# Nanobody swaps against a Cellulophaga AIG2-like protein

The starting design was a 122-residue nanobody (VHH) with no reliably predicted position on its target, a gamma-glutamylcyclotransferase AIG2-like domain-containing protein from Cellulophaga. All structures and outcomes here were computed, and none was measured.

Target sequence: MNTYLFSYGSLQEIEVQLKLYGRKLIGVKDSLQGYQISDEKVAALYPILIKATEKNSSVNGLVFQISAKELVVSDDYEGHEYHRIAITLTSGKKAWCYVKPQ

Starting nanobody: QVQLVESGGGLVQAGASLRLSCAASGSTFDNLRNVVGWYRQAPGKQRELVAAILLAGGRTNYADSVKGRFTISRDRAKNMVYLQMNSLKPEDTAVYYCNFKSLGRSSAEDSWGQGTQVTVSS

Structure prediction before any mutation:
Amino acid sequence: MNTYLFSYGSLQEIEVQLKLYGRKLIGVKDSLQGYQISDEKVAALYPILIKATEKNSSVNGLVFQISAKELVVSDDYEGHEYHRIAITLTSGKKAWCYVKPQ
Amino acid sequence: QVQLVESGGGLVQAGASLRLSCAASGSTFDNLRNVVGWYRQAPGKQRELVAAILLAGGRTNYADSVKGRFTISRDRAKNMVYLQMNSLKPEDTAVYYCNFKSLGRSSAEDSWGQGTQVTVSS
């Protein structure tokens, strides 16, 4: 069963995709309304998605179609620092997205 | 279980250069989520980030106070991370710590070295 994953971070990188999935993913540009990238980072490098304080804020990224097996691999890659939430993108597409737990 | 040993600290005059080294042992540098950071702590101050490098791909991040003066680099063949510190100032005086973080469900790690003292006299 296939699903969509929205990435604003390192899952967009081809080196990461090849190592994790054994294939290059096809990404489509999209955005997530009502969110912004925090000034804080995980491990000094990884972005944190937070709800925006301004209504018109959005985060650009890529959406990928992935398998259920690939979603499990993605969970392991994102680790304990992030968890998955369901979102609706600007395009109307429903997808998963990783965020840092509150 | 990564073990970290810092070296290269010392007492120098303002304007001088130093290179700090961090030798890592135990784990490979090939994990996609492995980050090495240099942090520093001056007396009476909170520990602050100086620079970080993603071991895969080499992406870096620097504190504003050191941009243009400090460079972080890695040698994956030797399991070494370096901090080249140029144009040193008295405010750079601190104990410098190497930190290794591995982020993943099955391999999370957060390891620190013992630190190396850097003292910059005016």

Numbering runs sequentially along each chain, without an antibody scheme. Every swap was made in the nanobody and compared with the baseline, the best design up to that point.

## R105S

R105 in CDR3 had no assignable contacts, since the pose was uncertain. With serine in its place, predicted affinity was essentially unchanged. The pose remained unsettled, so the variant said little about this position, and arginine stayed.

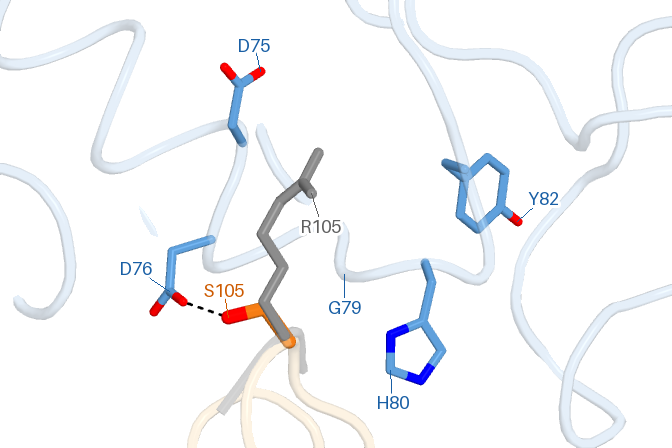
R105S near target D75, D76, G79, H80 and Y82, with the old side chain gray, the new one orange and target residues blue. These views use one predicted model apiece and draw its polar contacts as dashes; the text goes by what most predictions agree on, which may be fewer bonds.

## L54P

L54 in CDR2 likewise had no contacts that could be trusted. The prediction for proline was a large gain in affinity. A defined pose appeared, with P54 resting against target L45. Proline restricts the backbone and may have held CDR2 in a shape that suited this hydrophobic spot. The variant became the baseline.

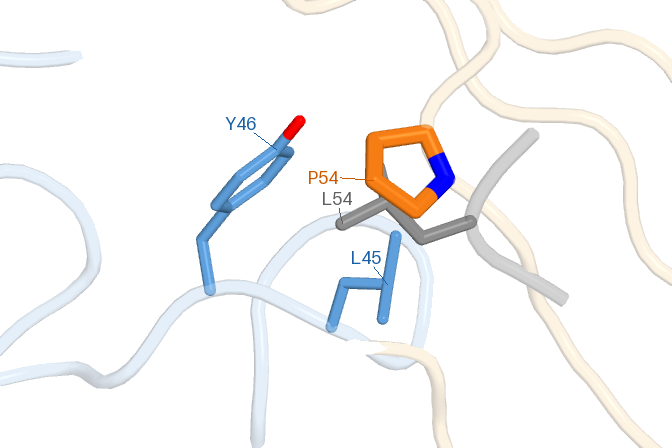
L54P with target L45 and Y46.

## I53P

The neighboring I53 only grazed target L45. Against the baseline, the modelled binding outcome for proline was a large loss. The nanobody no longer had a dependable pose. Proline removes a backbone NH as well as the branched side chain, so it probably disturbed the structure supporting CDR2. Isoleucine stayed.

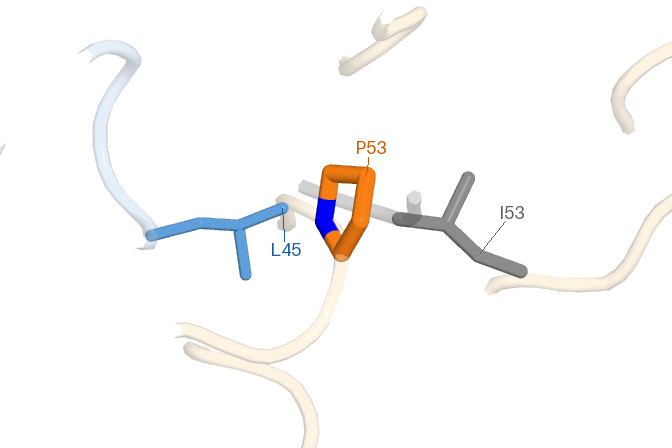
I53P with target L45, the variant laid onto the earlier design's pose.

## R33K

R33 in CDR1 lay against target Y46, Y77, E78 and Y82, forming a salt bridge with E78 and a backbone hydrogen bond to Y46. Once lysine was in the sequence, predicted affinity was higher.

K33 kept all of this except the Y82 contact. Elsewhere, the backbones of nanobody G58 and L103 gained hydrogen bonds to target E15 and H80, respectively. The slimmer cation may have fitted better among the tyrosines while still pairing with E78. The swap was carried forward.

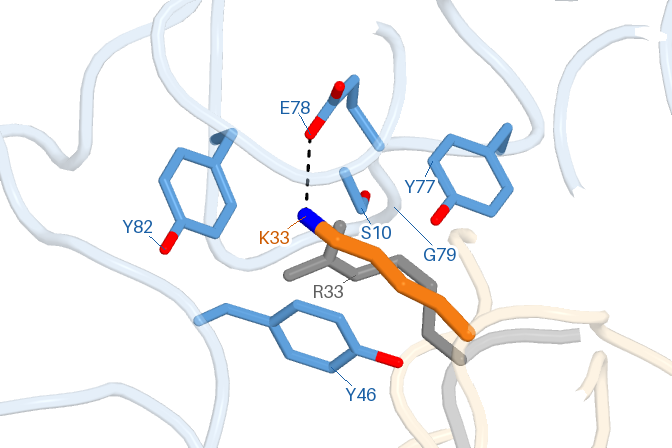
R33K with target S10, Y46, Y77, E78, G79 and Y82.

## L103M

L103 in CDR3 touched target V42, A43 and Y46, and its backbone hydrogen-bonded to H80. Methionine read as a probable gain in computed affinity.

M103 kept V42, Y46 and a bond to H80, and traded A43 for E81. The main-chain pairing with H80 shifted to nanobody G104, and framework R76 no longer sat near the like-charged target K19. A flexible, unbranched side chain may have let the loop settle more comfortably. M103 joined the baseline.

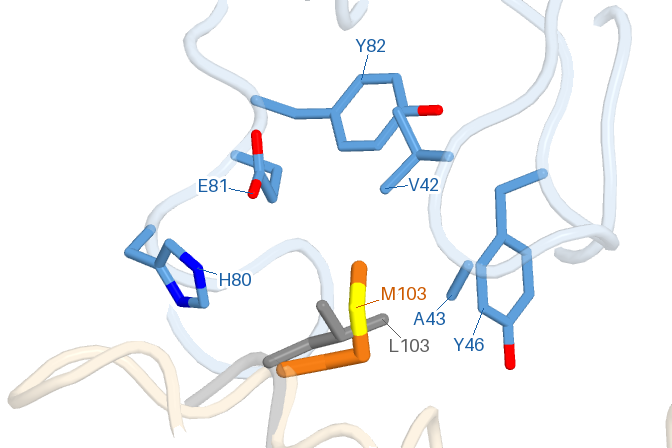
L103M with target V42, A43, Y46, H80, E81 and Y82.

## G104P

G104 in CDR3 held target H80 through backbone hydrogen bonds. For proline, the predicted outcome was a large loss.

P104 touched target E81 but made no bonds to H80. Nanobody R105 moved from target D76 to E81, while N31 and A52 lost their contacts with target D76 and L45. Proline probably forced the loop out of a shape that glycine allowed, so G104 was kept.

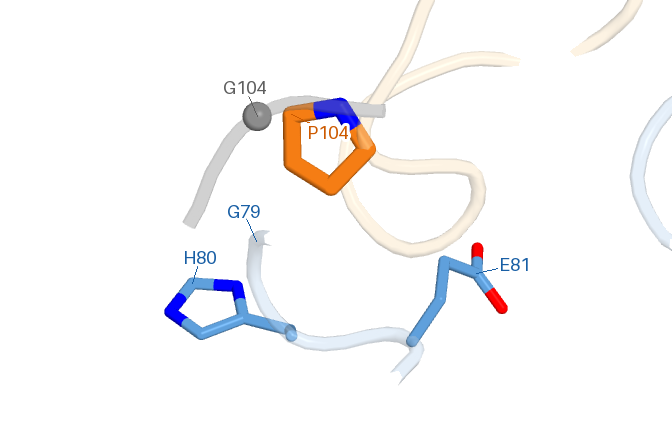
G104P with target G79, H80 and E81.

## N61M

N61 in CDR2 hydrogen-bonded to the backbone of target A44. With methionine there, affinity was predicted to be lower.

M61 leaned on target L45 instead, and CDR3 lost its contacts from G104 to target H80 and from R105 to target D76. Added hydrophobic contact apparently could not replace a polar bond that helped position the nanobody. Asparagine remained.

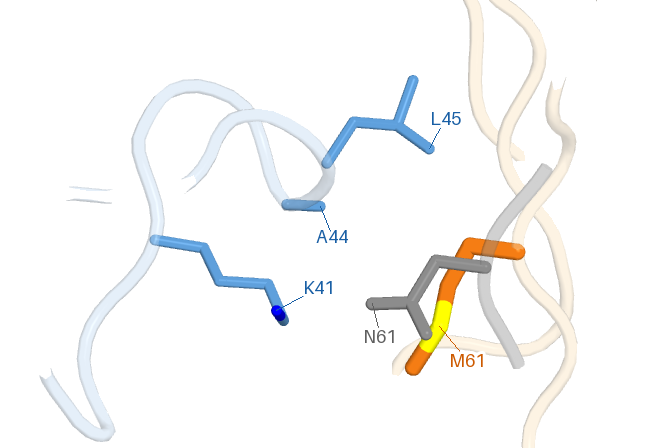
N61M with target K41, A44 and L45.

## K33R

K33 sat against target Y46, Y77 and E78, with its salt bridge to E78 and backbone bond to Y46. Restoring arginine, now alongside M103, came out as a likely drop in predicted affinity.

R33 regained target Y82 and added a bond to the E78 backbone. However, nanobody L32 lost target K19, and R105 lost target D76 and G79. The bulkier group seemed to gain local contacts at the expense of the wider fit, and lysine was retained.

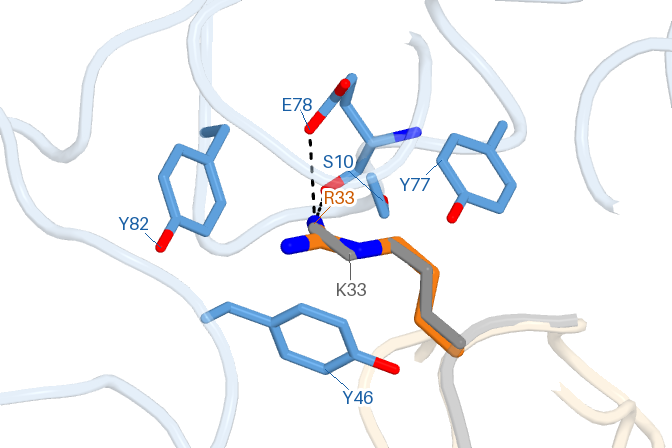
K33R with target S10, Y46, Y77, E78 and Y82.

## A56S

A56 in CDR2 hydrogen-bonded through its backbone to target K19. Relative to the baseline, the computed result for serine was a gain.

S56 made the same bond, and nanobody G104 lost its main-chain pairing with target H80, so the contacts did not explain the improvement. A small, neutral hydroxyl may simply suit the surroundings of a lysine. This variant became the baseline.

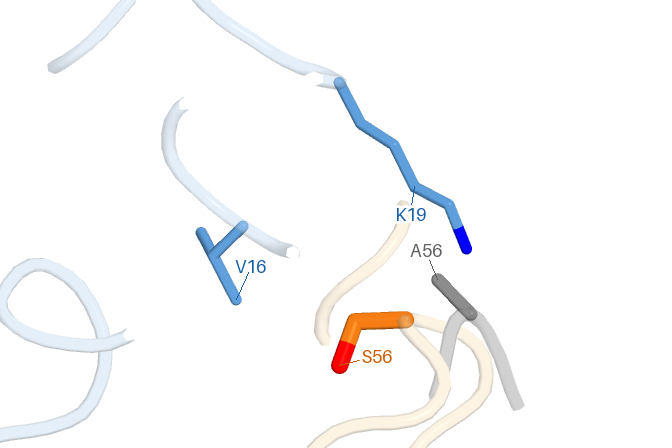
A56S with target V16 and K19.

## P54G

P54 rested on target L45. Once glycine replaced it, predicted affinity was far lower.

G54 only brushed target L45 and Y46, and nanobody A52 lost L45 too. Nanobody R59 exchanged its backbone bond to target E13 for a salt bridge and reached S10 and L45. Losing both the ring's surface and its rigidity probably let CDR2 rearrange. The swap was dropped.

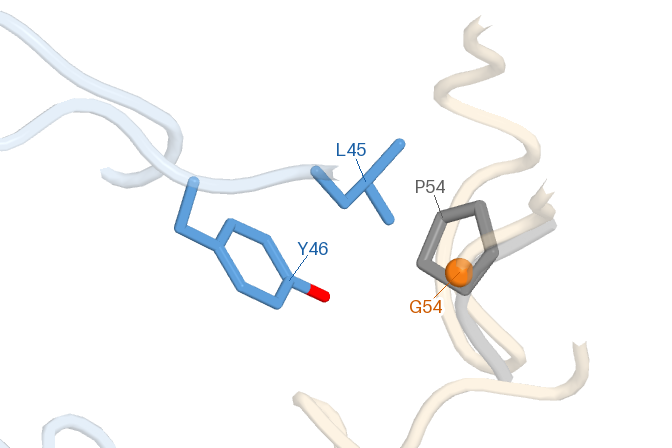
P54G with target L45 and Y46.

## G104T

In this baseline, G104 still had a backbone bond to target H80. The prediction for threonine was a loss in affinity.

T104 preserved that bond and nanobody K33 picked up target Y82, but R105 came off target D76, as it had with P104. This suggested that glycine's backbone freedom mattered beyond the bond itself. Glycine stayed.

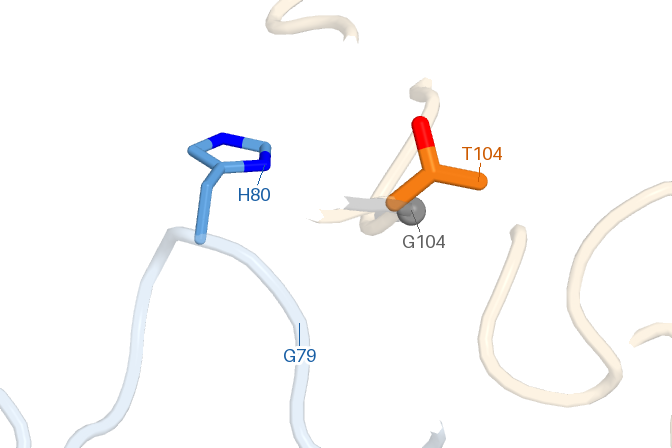
G104T with target G79 and H80.

## P54L

This swap replaced P54, and its contact with target L45, with the original leucine. The modelled outcome was a large loss against the baseline.

Despite its size, L54 made only glancing contact with target L45 and Y46. In CDR1, N31 lost its bond to target D76, and K33 lost its bond to target Y46 and its packing against E78. Hydrophobic bulk was apparently no substitute for the ring, and proline remained.

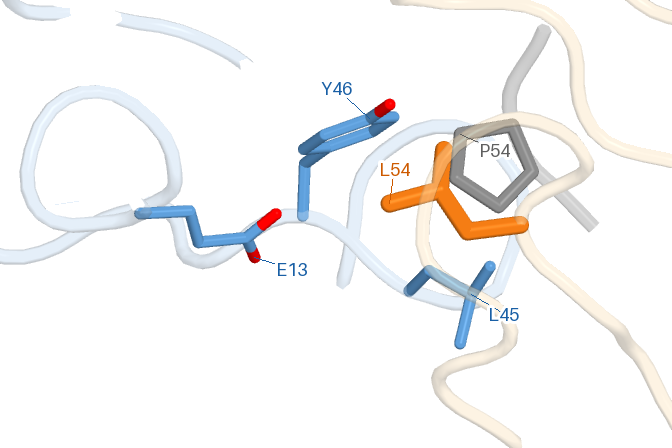
P54L with target E13, L45 and Y46.

## P54V

Valine, closer to proline in size, was next tried at the same contact with target L45. Predicted affinity fell sharply.

V54 still lay against L45, yet nanobody M103 lost its bonds to target H80, and R59 again switched to a salt bridge with target E13. Together with glycine and leucine, this pointed to backbone constraint as proline's likely contribution. P54 was kept.

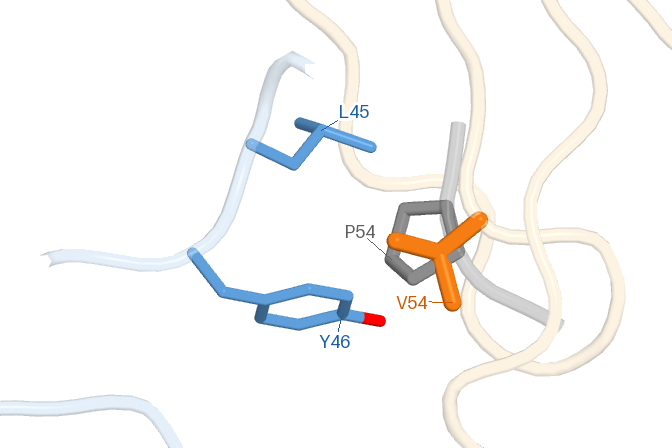
P54V with target L45 and Y46.

## A108T

A108 in CDR3 lay against target H80. Threonine probably made no real difference to computed affinity. T108 kept the same contact, suggesting room for a slightly larger side chain but no reward for it. The baseline did not change.

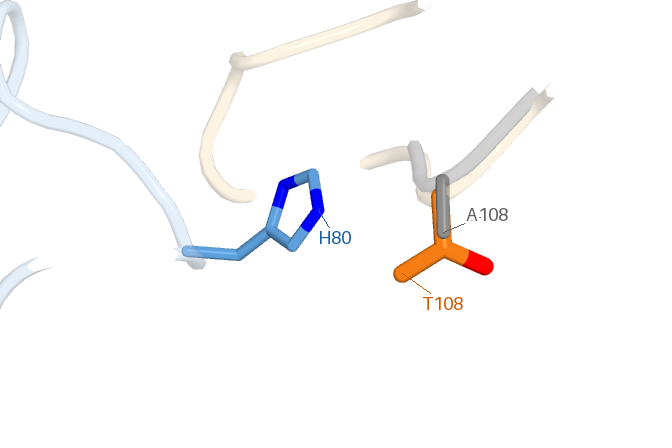
A108T with target H80.

## G104V

Valine replaced G104, whose backbone bonded to target H80. Compared with the baseline, the predicted outcome was a loss.

V104 scarcely reached H80, nanobody S107 lost its own bond to that residue, and R105 again left target D76. Like threonine, valine branches next to the backbone and probably restricted the turn. Glycine was retained.

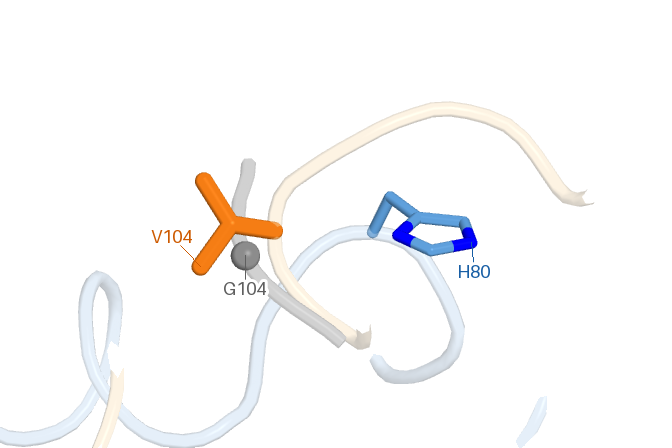
G104V with target H80.

## S56D

S56 made a backbone bond to target K19. With aspartate in the sequence, predicted affinity was much lower.

D56 kept that bond and added one to target Y77, while nanobody R105 lost target D76. These contacts did not account for so large a drop. Although a nearby lysine might seem to invite an acid, the cost of partly burying a charge may have outweighed any attraction. Serine stayed.

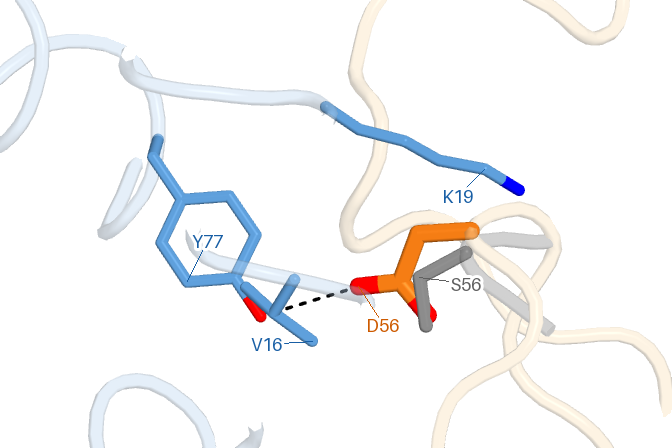
S56D with target V16, K19 and Y77.

## The final design

The best design overall carried R33K, L54P, A56S and L103M. It had a confidently modelled interface and was predicted to bind far better than the start.

Final nanobody: QVQLVESGGGLVQAGASLRLSCAASGSTFDNLKNVVGWYRQAPGKQRELVAAIPLSGGRTNYADSVKGRFTISRDRAKNMVYLQMNSLKPEDTAVYYCNFKSMGRSSAEDSWGQGTQVTVSS

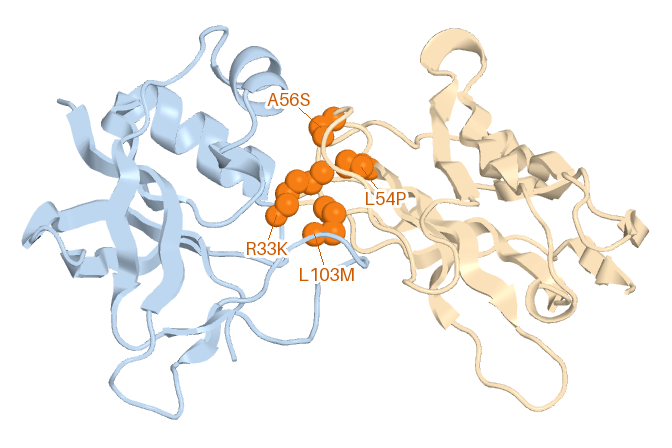
The final complex, with the target pale blue, the nanobody pale orange and the side chains that differ from the start as orange spheres.

## What the target wants

The predictions favored covering the target's V42 to Y46 loop with nonpolar groups, supplied by nanobody V35, L49, A52, P54 and M103. Proline at 54 mattered most, and methionine was preferred to leucine at 103. Asparagine at 61 added a bond to the target A44 backbone.

Beside that patch, they favored lysine at 33, lying between target tyrosines and pairing with E78, and a small neutral serine at 56 by target K19. In CDR3, they favored glycine at 104, in a loop that held target H80 largely through backbone bonds. Position 108 tolerated alanine or threonine.

The predictions argued against replacing P54 or G104, and against proline at 53, arginine at 33, methionine at 61 and aspartate at 56. Extra contacts at a swapped residue often came with losses elsewhere, so the fit of all three loops was the better guide.